Engineer: The target is a DUF3168 domain-containing protein from Pseudomonadota: MSYAAAAALQMAVFRRLSTAPALAGVAVHDALPPSPPGLFVLIGPEEVRDASDQSGEGADHRLVISVISDAEGFLAAKTVSVAISDLLAGPMPTLSRGRLVRLSFDRAVARRIGEGAVRRIDLTFRARIEL

The starting binder is a nanobody: EVQLVESGGGVVQPGGSLRLSCAASGSISGSRNMAWYRQAPGKQRELVALILGGGNGGSADSVKGRFTISRVNAKDTVYLQMNSLRPEDTALYYCYMRILRGGVEYNYWGQGTLVTVSS

The predicted pose of the binder on its target:
Amino acid sequence: MSYAAAAALQMAVFRRLSTAPALAGVAVHDALPPSPPGLFVLIGPEEVRDASDQSGEGADHRLVISVISDAEGFLAAKTVSVAISDLLAGPMPTLSRGRLVRLSFDRAVARRIGEGAVRRIDLTFRARIEL
Amino acid sequence: EVQLVESGGGVVQPGGSLRLSCAASGSISGSRNMAWYRQAPGKQRELVALILGGGNGGSADSVKGRFTISRVNAKDTVYLQMNSLRPEDTALYYCYMRILRGGVEYNYWGQGTLVTVSS
Repeated sequence: MSYAAAAALQMAVFRRLSTAPALAGVAVHDALPPSPPGLFVLIGPEEVRDASDQSGEGADHRLVISVISDAEGFLAAKTVSVAISDLLAGPMPTLSRGRLVRLSFDRAVARRIGEGAVRRIDLTFRARIEL
Repeated sequence: EVQLVESGGGVVQPGGSLRLSCAASGSISGSRNMAWYRQAPGKQRELVALILGGGNGGSADSVKGRFTISRVNAKDTVYLQMNSLRPEDTALYYCYMRILRGGVEYNYWGQGTLVTVSS
């Protein structure tokens, strides 16, 4: 029941990020492509917990947005991460299902992958969605 | 077909300032990110500053607070303002442009401009 809006949240975030002028020149994907570019955003995974309350049905969502960069050091990934954070702090489009009550940044984790050749920053956002 | 031309390098004393510029010419279409890299003798090339197509930018920790990247709106020109220069900033500075067009990346490098910081 409370999972009903998960596809709508991911889709709204994808549209927001993929059409934003602030991320021009940065590819946005919802699945890892076979031959990814050197700088891109990957949306997902998402966790959903039922959080219905006195005012009605609802769920807490935790969405991860990853920035992947082949540049040495974290500057490129951090710069993109800041742009994502700023975009998701602004107004969101209406969901196709449910009502987005709150969307807020939770945490960021930076790591090296690919034997140190690739930088990754995972941004976790929390959303409250009411049905 | 895209050409990047750097200028503004030279010899300066410690504590001094320089402003590098990079002008892009040619047929440019698509969304573009621009950056400055540097390579000191005997060292690997490193990213110094980046500015995204939407205007967000930043500088590497090694130069944070001293170097600032900027771009003039509506032009394909990027600047690197370098303040409080130190001998360790001596390097060949390269302009870099990354264009994403139809899901394909195109990468362009300038020839470099030399910055020497010495007494």

How does it sit on the target?

Analyst: All structures and outcomes here are computed, with each effect drawn from comparing predicted interfaces rather than from measurement. Numbering is sequential along each chain, not by an antibody scheme.

The binder's framework L47 and CDR2 residues L50 and L52 cover a helical target patch formed by L75, A76, T79 and V80. In CDR1, S31 rests on target loop residue A24. In CDR3, R98 forms a salt bridge with target D70, L100 lies against target G25 and A27, and E105 meets target P37 while hydrogen bonding to the backbone of G38.

Engineer: Start with binder L100, on target G25 and A27. Rate L100->P as a modification to binding.

Analyst: Harmful, most likely. The candidate has no reliable predicted placement. Proline shortens the side chain and restricts the backbone, which may distort CDR3. The starting design remains the running best.

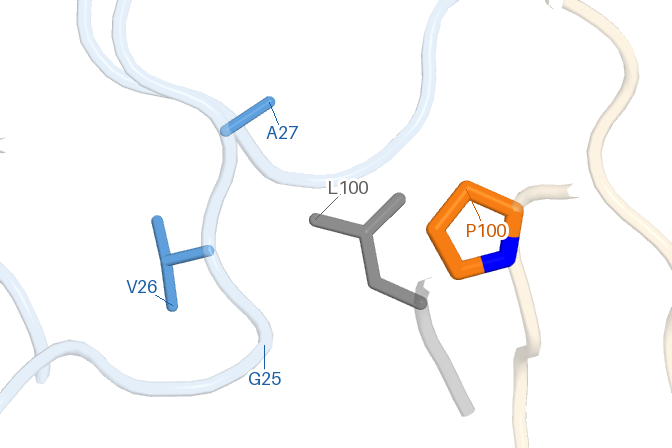
L100->P beside target G25, V26 and A27, with the old side chain gray, the new one orange and target residues blue. Dashes in these pictures mark polar contacts in a single prediction; a bond that most other predictions lack is treated as absent in the text.

Engineer: Binder S31 touches target A24, next to the G25 that binder L100 covers. Does S31->L + L100->R improve binding, or is it a liability?

Analyst: It's a predicted liability, and the binder's position is again uncertain. Losing the leucine contact at 100 could explain both results, but the two substitutions here cannot be separated.

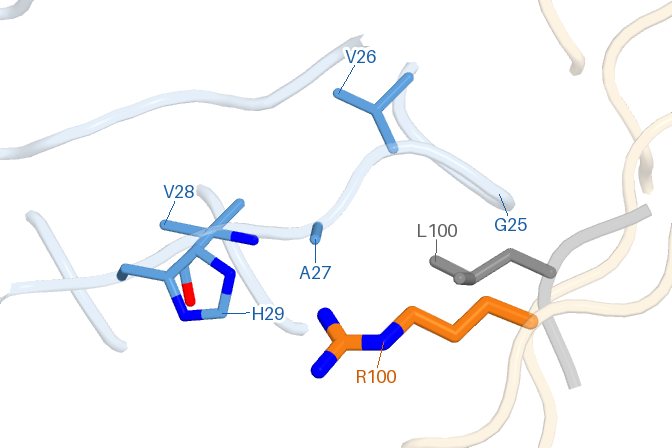
L100->R beside the target stretch from G25 to H29.

Engineer: In CDR2, N56 only grazes target A22, T79 and A83. Any binding penalty from N56->Y?

Analyst: None; it's a large predicted bonus. Y56 packs against target A22, V82, A83 and D86, and hydrogen bonds to D86. The ring probably covers the small nonpolar side chains that asparagine hardly reaches, while the hydroxyl suits the neighbouring acid. This candidate becomes the running best.

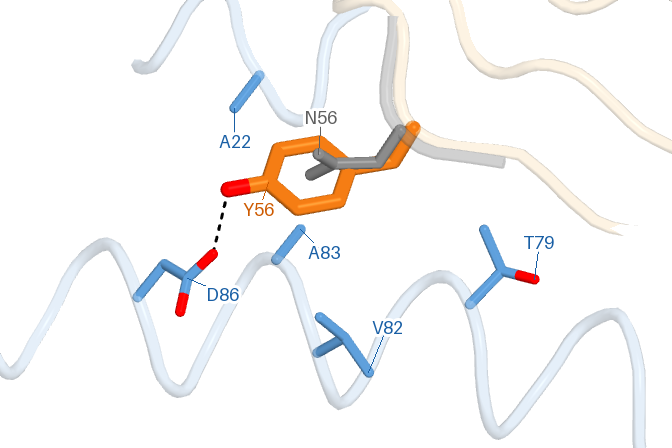
N56->Y among target A22, T79, V82, A83 and D86.

Engineer: With Y56 on that patch, binder R98 now lies against target L39. How do you rate Y56->L + R98->L?

Analyst: Very harmful, most likely. No dependable binding pose emerges. Leucine can supply neither tyrosine's hydrogen bond nor arginine's reach and charge, though this pair alone cannot show which loss matters.

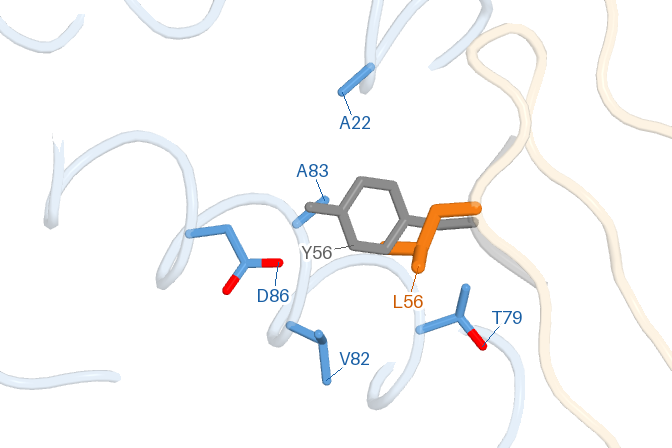
Y56->L among target A22, T79, V82, A83 and D86.

Engineer: Take Y56 alone, with its contacts to target A22, V82, A83 and D86. Is Y56->S an improvement or a liability?

Analyst: A major liability in the prediction. S56 merely brushes target T79. Serine keeps a hydroxyl, but apparently needs the ring's length and surface to reach target D86 and cover the patch.

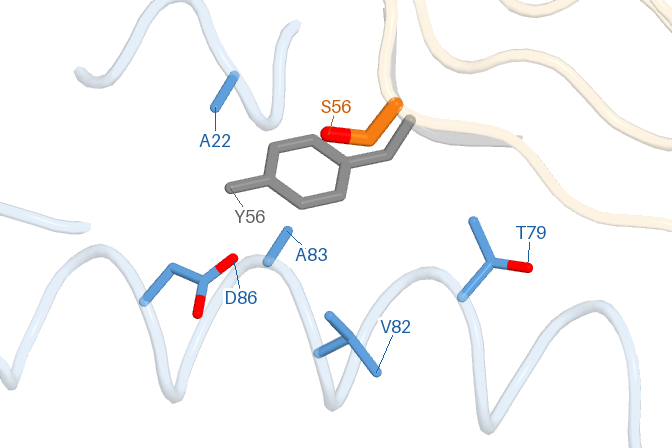
Y56->S with target A22, T79, V82, A83 and D86.

Engineer: Binder R98 leans on target L39. Any penalty from R98->W?

Analyst: Yes, a large predicted penalty. The binder has no convincing placement, so contacts cannot explain it. A broad, rigid indole may fit poorly where a flexible arginine lies.

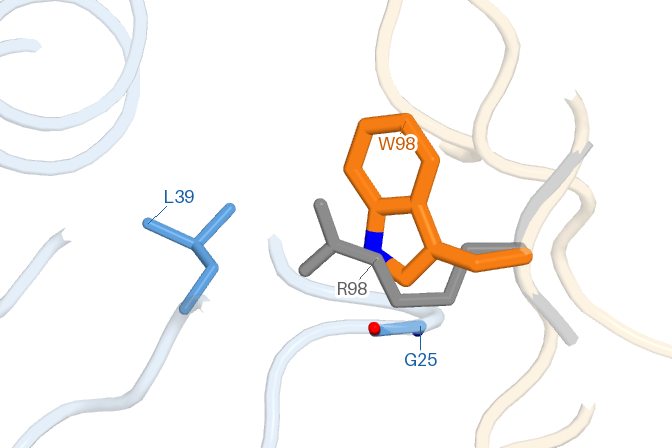
R98->W, laid onto the earlier design's pose, near target G25 and L39.

Engineer: In CDR2, G54 skims target P21 and A22, and G58 skims target L75 and T79. Rate G54->D + G58->Y.

Analyst: Strongly harmful, most likely, with the docking left uncertain. A charge beside nonpolar residues or a ring crowding the helix could be responsible, but neither substitution is isolated.

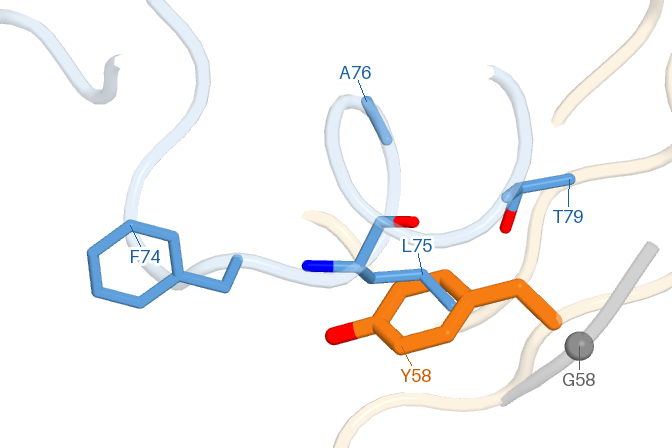
G58->Y, superimposed on the earlier design's pose, near target F74, L75, A76 and T79.

Engineer: Back to binder R98 on target L39. Does R98->L alone improve binding, or is it a liability?

Analyst: It's a severe predicted liability. L98 keeps no consistent contact with the target, perhaps because it is too short. This substitution could therefore account for the loss with Y56->L + R98->L, although that does not show Y56->L is harmless.

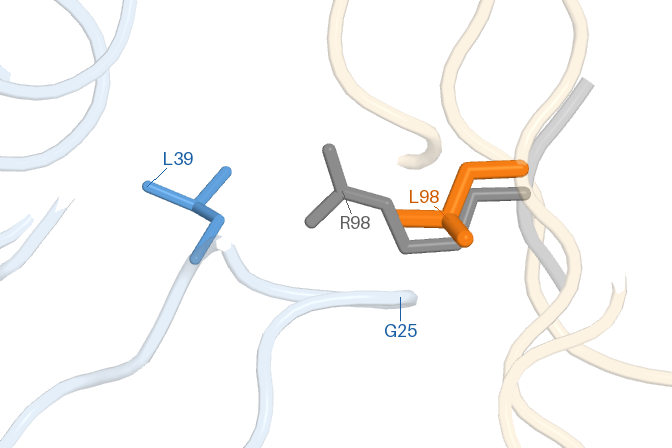
R98->L near target G25 and L39.

Engineer: Binder L52 sits against T79 and V80 on the target helix. Any penalty from L52->Y?

Analyst: Yes, a heavy one is predicted, and no trustworthy pose results. The space that accommodates leucine may be too tight for a ring with a polar tip.

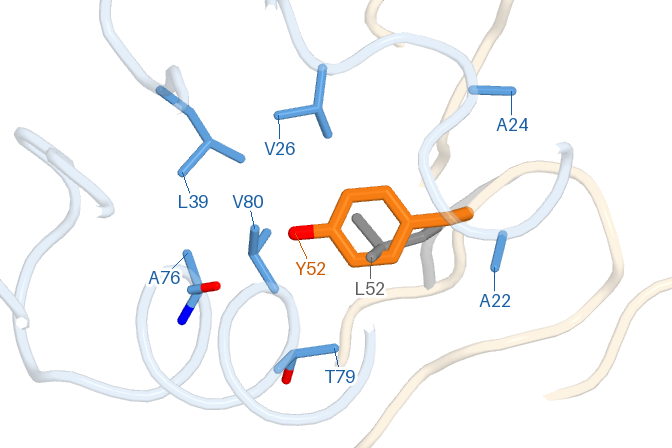
L52->Y with target A22, A24, V26, L39, A76, T79 and V80.

Engineer: Binder G57 lightly touches target T79, as G58 does target L75 and T79. Your rating for G57->Q + G58->W?

Analyst: Very harmful, most likely. The predicted complex is unresolved. Both candidates with an aromatic residue at 58 fare badly, suggesting a need for clearance or glycine's flexibility, but each carries a second substitution.

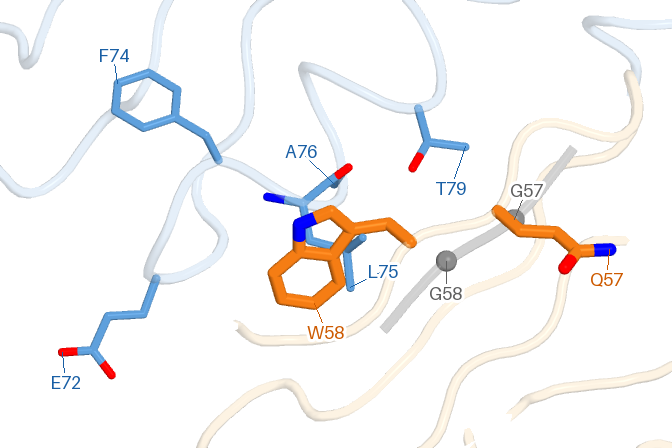
G57->Q + G58->W, laid onto the earlier design's pose, near target E72, F74, L75, A76 and T79.

Engineer: Binder L52 covers target T79 and V80, while Y56 covers the patch around target A83 and D86. Does L52->F + Y56->I help or hurt?

Analyst: It is expected to hurt greatly, and it yields no credible placement. Isoleucine cannot keep the hydrogen bond to target D86, and phenylalanine may crowd position 52. Their shares of the loss are unknown.

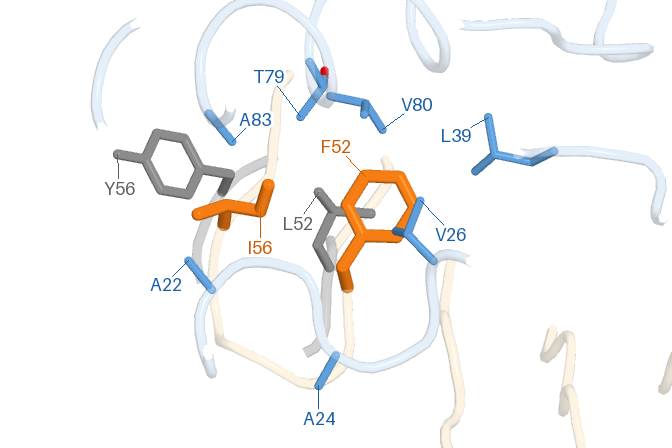
L52->F + Y56->I with target A22, A24, V26, L39, T79, V80 and A83.

Engineer: The running best still has R98 against target L39. Any penalty from R98->Y?

Analyst: Yes, a large computed penalty, without a settled pose. Leucine, tryptophan and tyrosine all fall far short here, so arginine's flexible length or positive charge probably matters more than hydrophobic bulk.

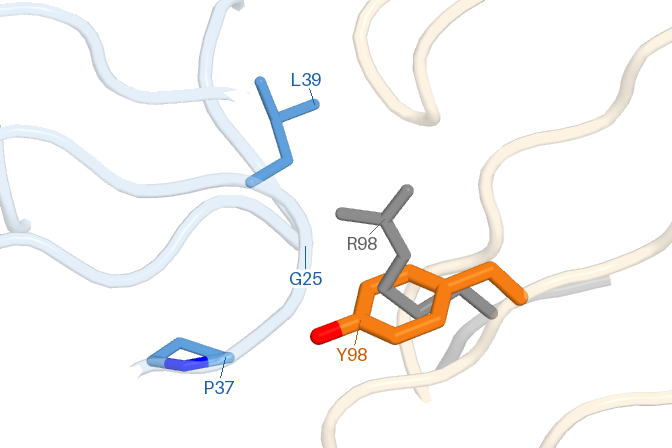
R98->Y near target G25, P37 and L39.

Engineer: Binder L50 contacts target A76 and T79 in the running best. Rate L50->I.

Analyst: Highly beneficial, most likely. I50 keeps both contacts and also reaches target L75. CDR1 gains hydrogen bonds to the target backbone, from binder S31 to G25 and from binder N33 to A24. Isoleucine branches closer to the backbone than leucine, which may seat the binder differently on the helix and bring CDR1 into register. I50 joins Y56 in the running best.

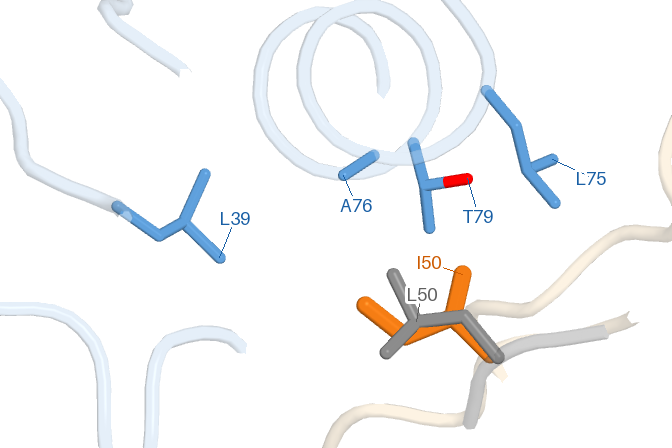
L50->I beside target L39, L75, A76 and T79.

Engineer: Binder N33 now bonds to the backbone of target A24. Does N33->Y improve binding, or is it a liability?

Analyst: It's a liability, as modelled. Y33 trades that bond for packing against target L39. Binder R32 gains hydrogen bonds to the backbone of target G25 and L39, and R98 regains its salt bridge with target D70. However, binder S31 loses its hold on target A24 and G25, and L100 leaves target G25. The ring seems to rearrange the interface, with the new contacts not repaying the old.

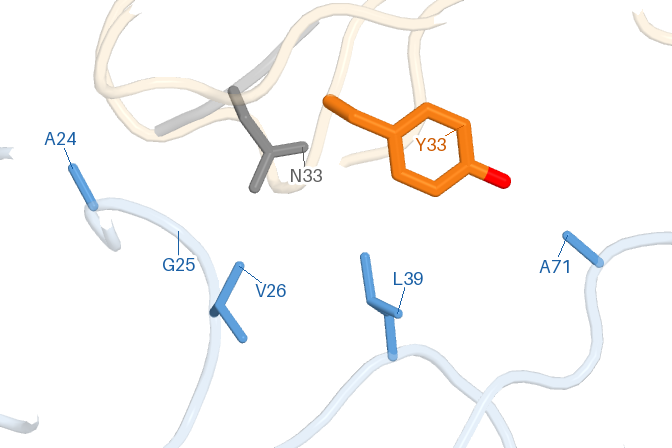
N33->Y with target A24, G25, V26, L39 and A71.

Engineer: Binder E105 touches target P37 and bonds to the backbone of G38. Any penalty from E105->D?

Analyst: Yes, a predicted penalty, although D105 keeps both contacts. Binder R98 adds contact with target G38 and the D70 salt bridge, and L100 reaches target V26, but the hydrogen bonds from binder S31 and N33 disappear. The shorter acid may pull CDR3 inward at CDR1's expense.

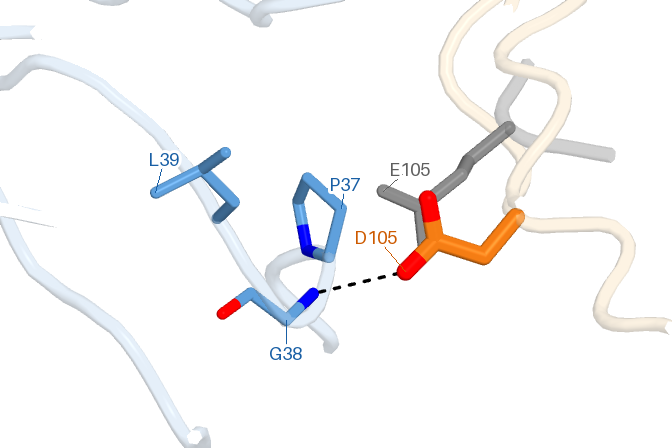
E105->D beside target P37, G38 and L39.

Engineer: In CDR2, G53 hardly reaches target P21 and A22, and G54 just brushes A22. Rate G53->E + G54->L.

Analyst: Beneficial, most likely. E53 rests on target P21, and L54 on P21 and A22. Leucine and the nonpolar stem of glutamate plausibly cover loop surface that the glycines leave open, though neither can be credited alone. Both enter the running best.

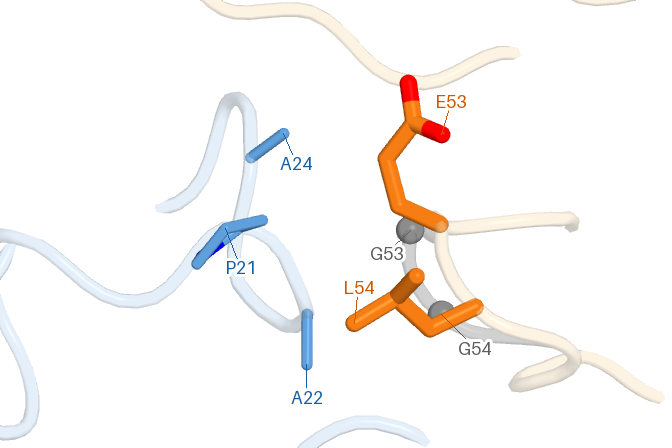
G53->E + G54->L beside target P21, A22 and A24.

Engineer: Which design comes out best overall?

Analyst: The one carrying L50->I + G53->E + G54->L + N56->Y, which has a confidently modelled interface and is predicted to bind far better than the start: EVQLVESGGGVVQPGGSLRLSCAASGSISGSRNMAWYRQAPGKQRELVAIILELGYGGSADSVKGRFTISRVNAKDTVYLQMNSLRPEDTALYYCYMRILRGGVEYNYWGQGTLVTVSS

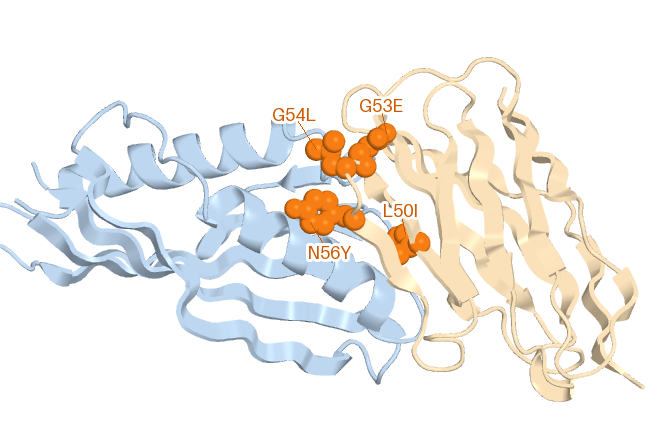
The final complex, with the target pale blue, the binder pale orange and side chains that differ from the start as orange spheres.

Engineer: What does this target want from a binder?

Analyst: The predictions favor aliphatic side chains at binder L47, I50 and L52, against the target's helical patch of L75, A76, T79 and V80. They favor tyrosine at 56, covering target A22, V82 and A83 while bonding to D86, and the E53 and L54 pair over target P21 and A22. Small polar residues at binder 31 and 33 suit the backbone of target G25 and A24. In CDR3, the preference is for R98 on target L39, L100 on target G25 and A27, and glutamate's full length at 105 by target P37 and G38.

They argue against hydrophobic replacements for binder R98, serine at 56, proline at 100 and tyrosine at 33 or 52. Bulk at 57 and 58 also looks unfavorable, though only paired substitutions support that. Extra contacts elsewhere are not expected to help when they cost the hydrogen bonds from binder S31 and N33.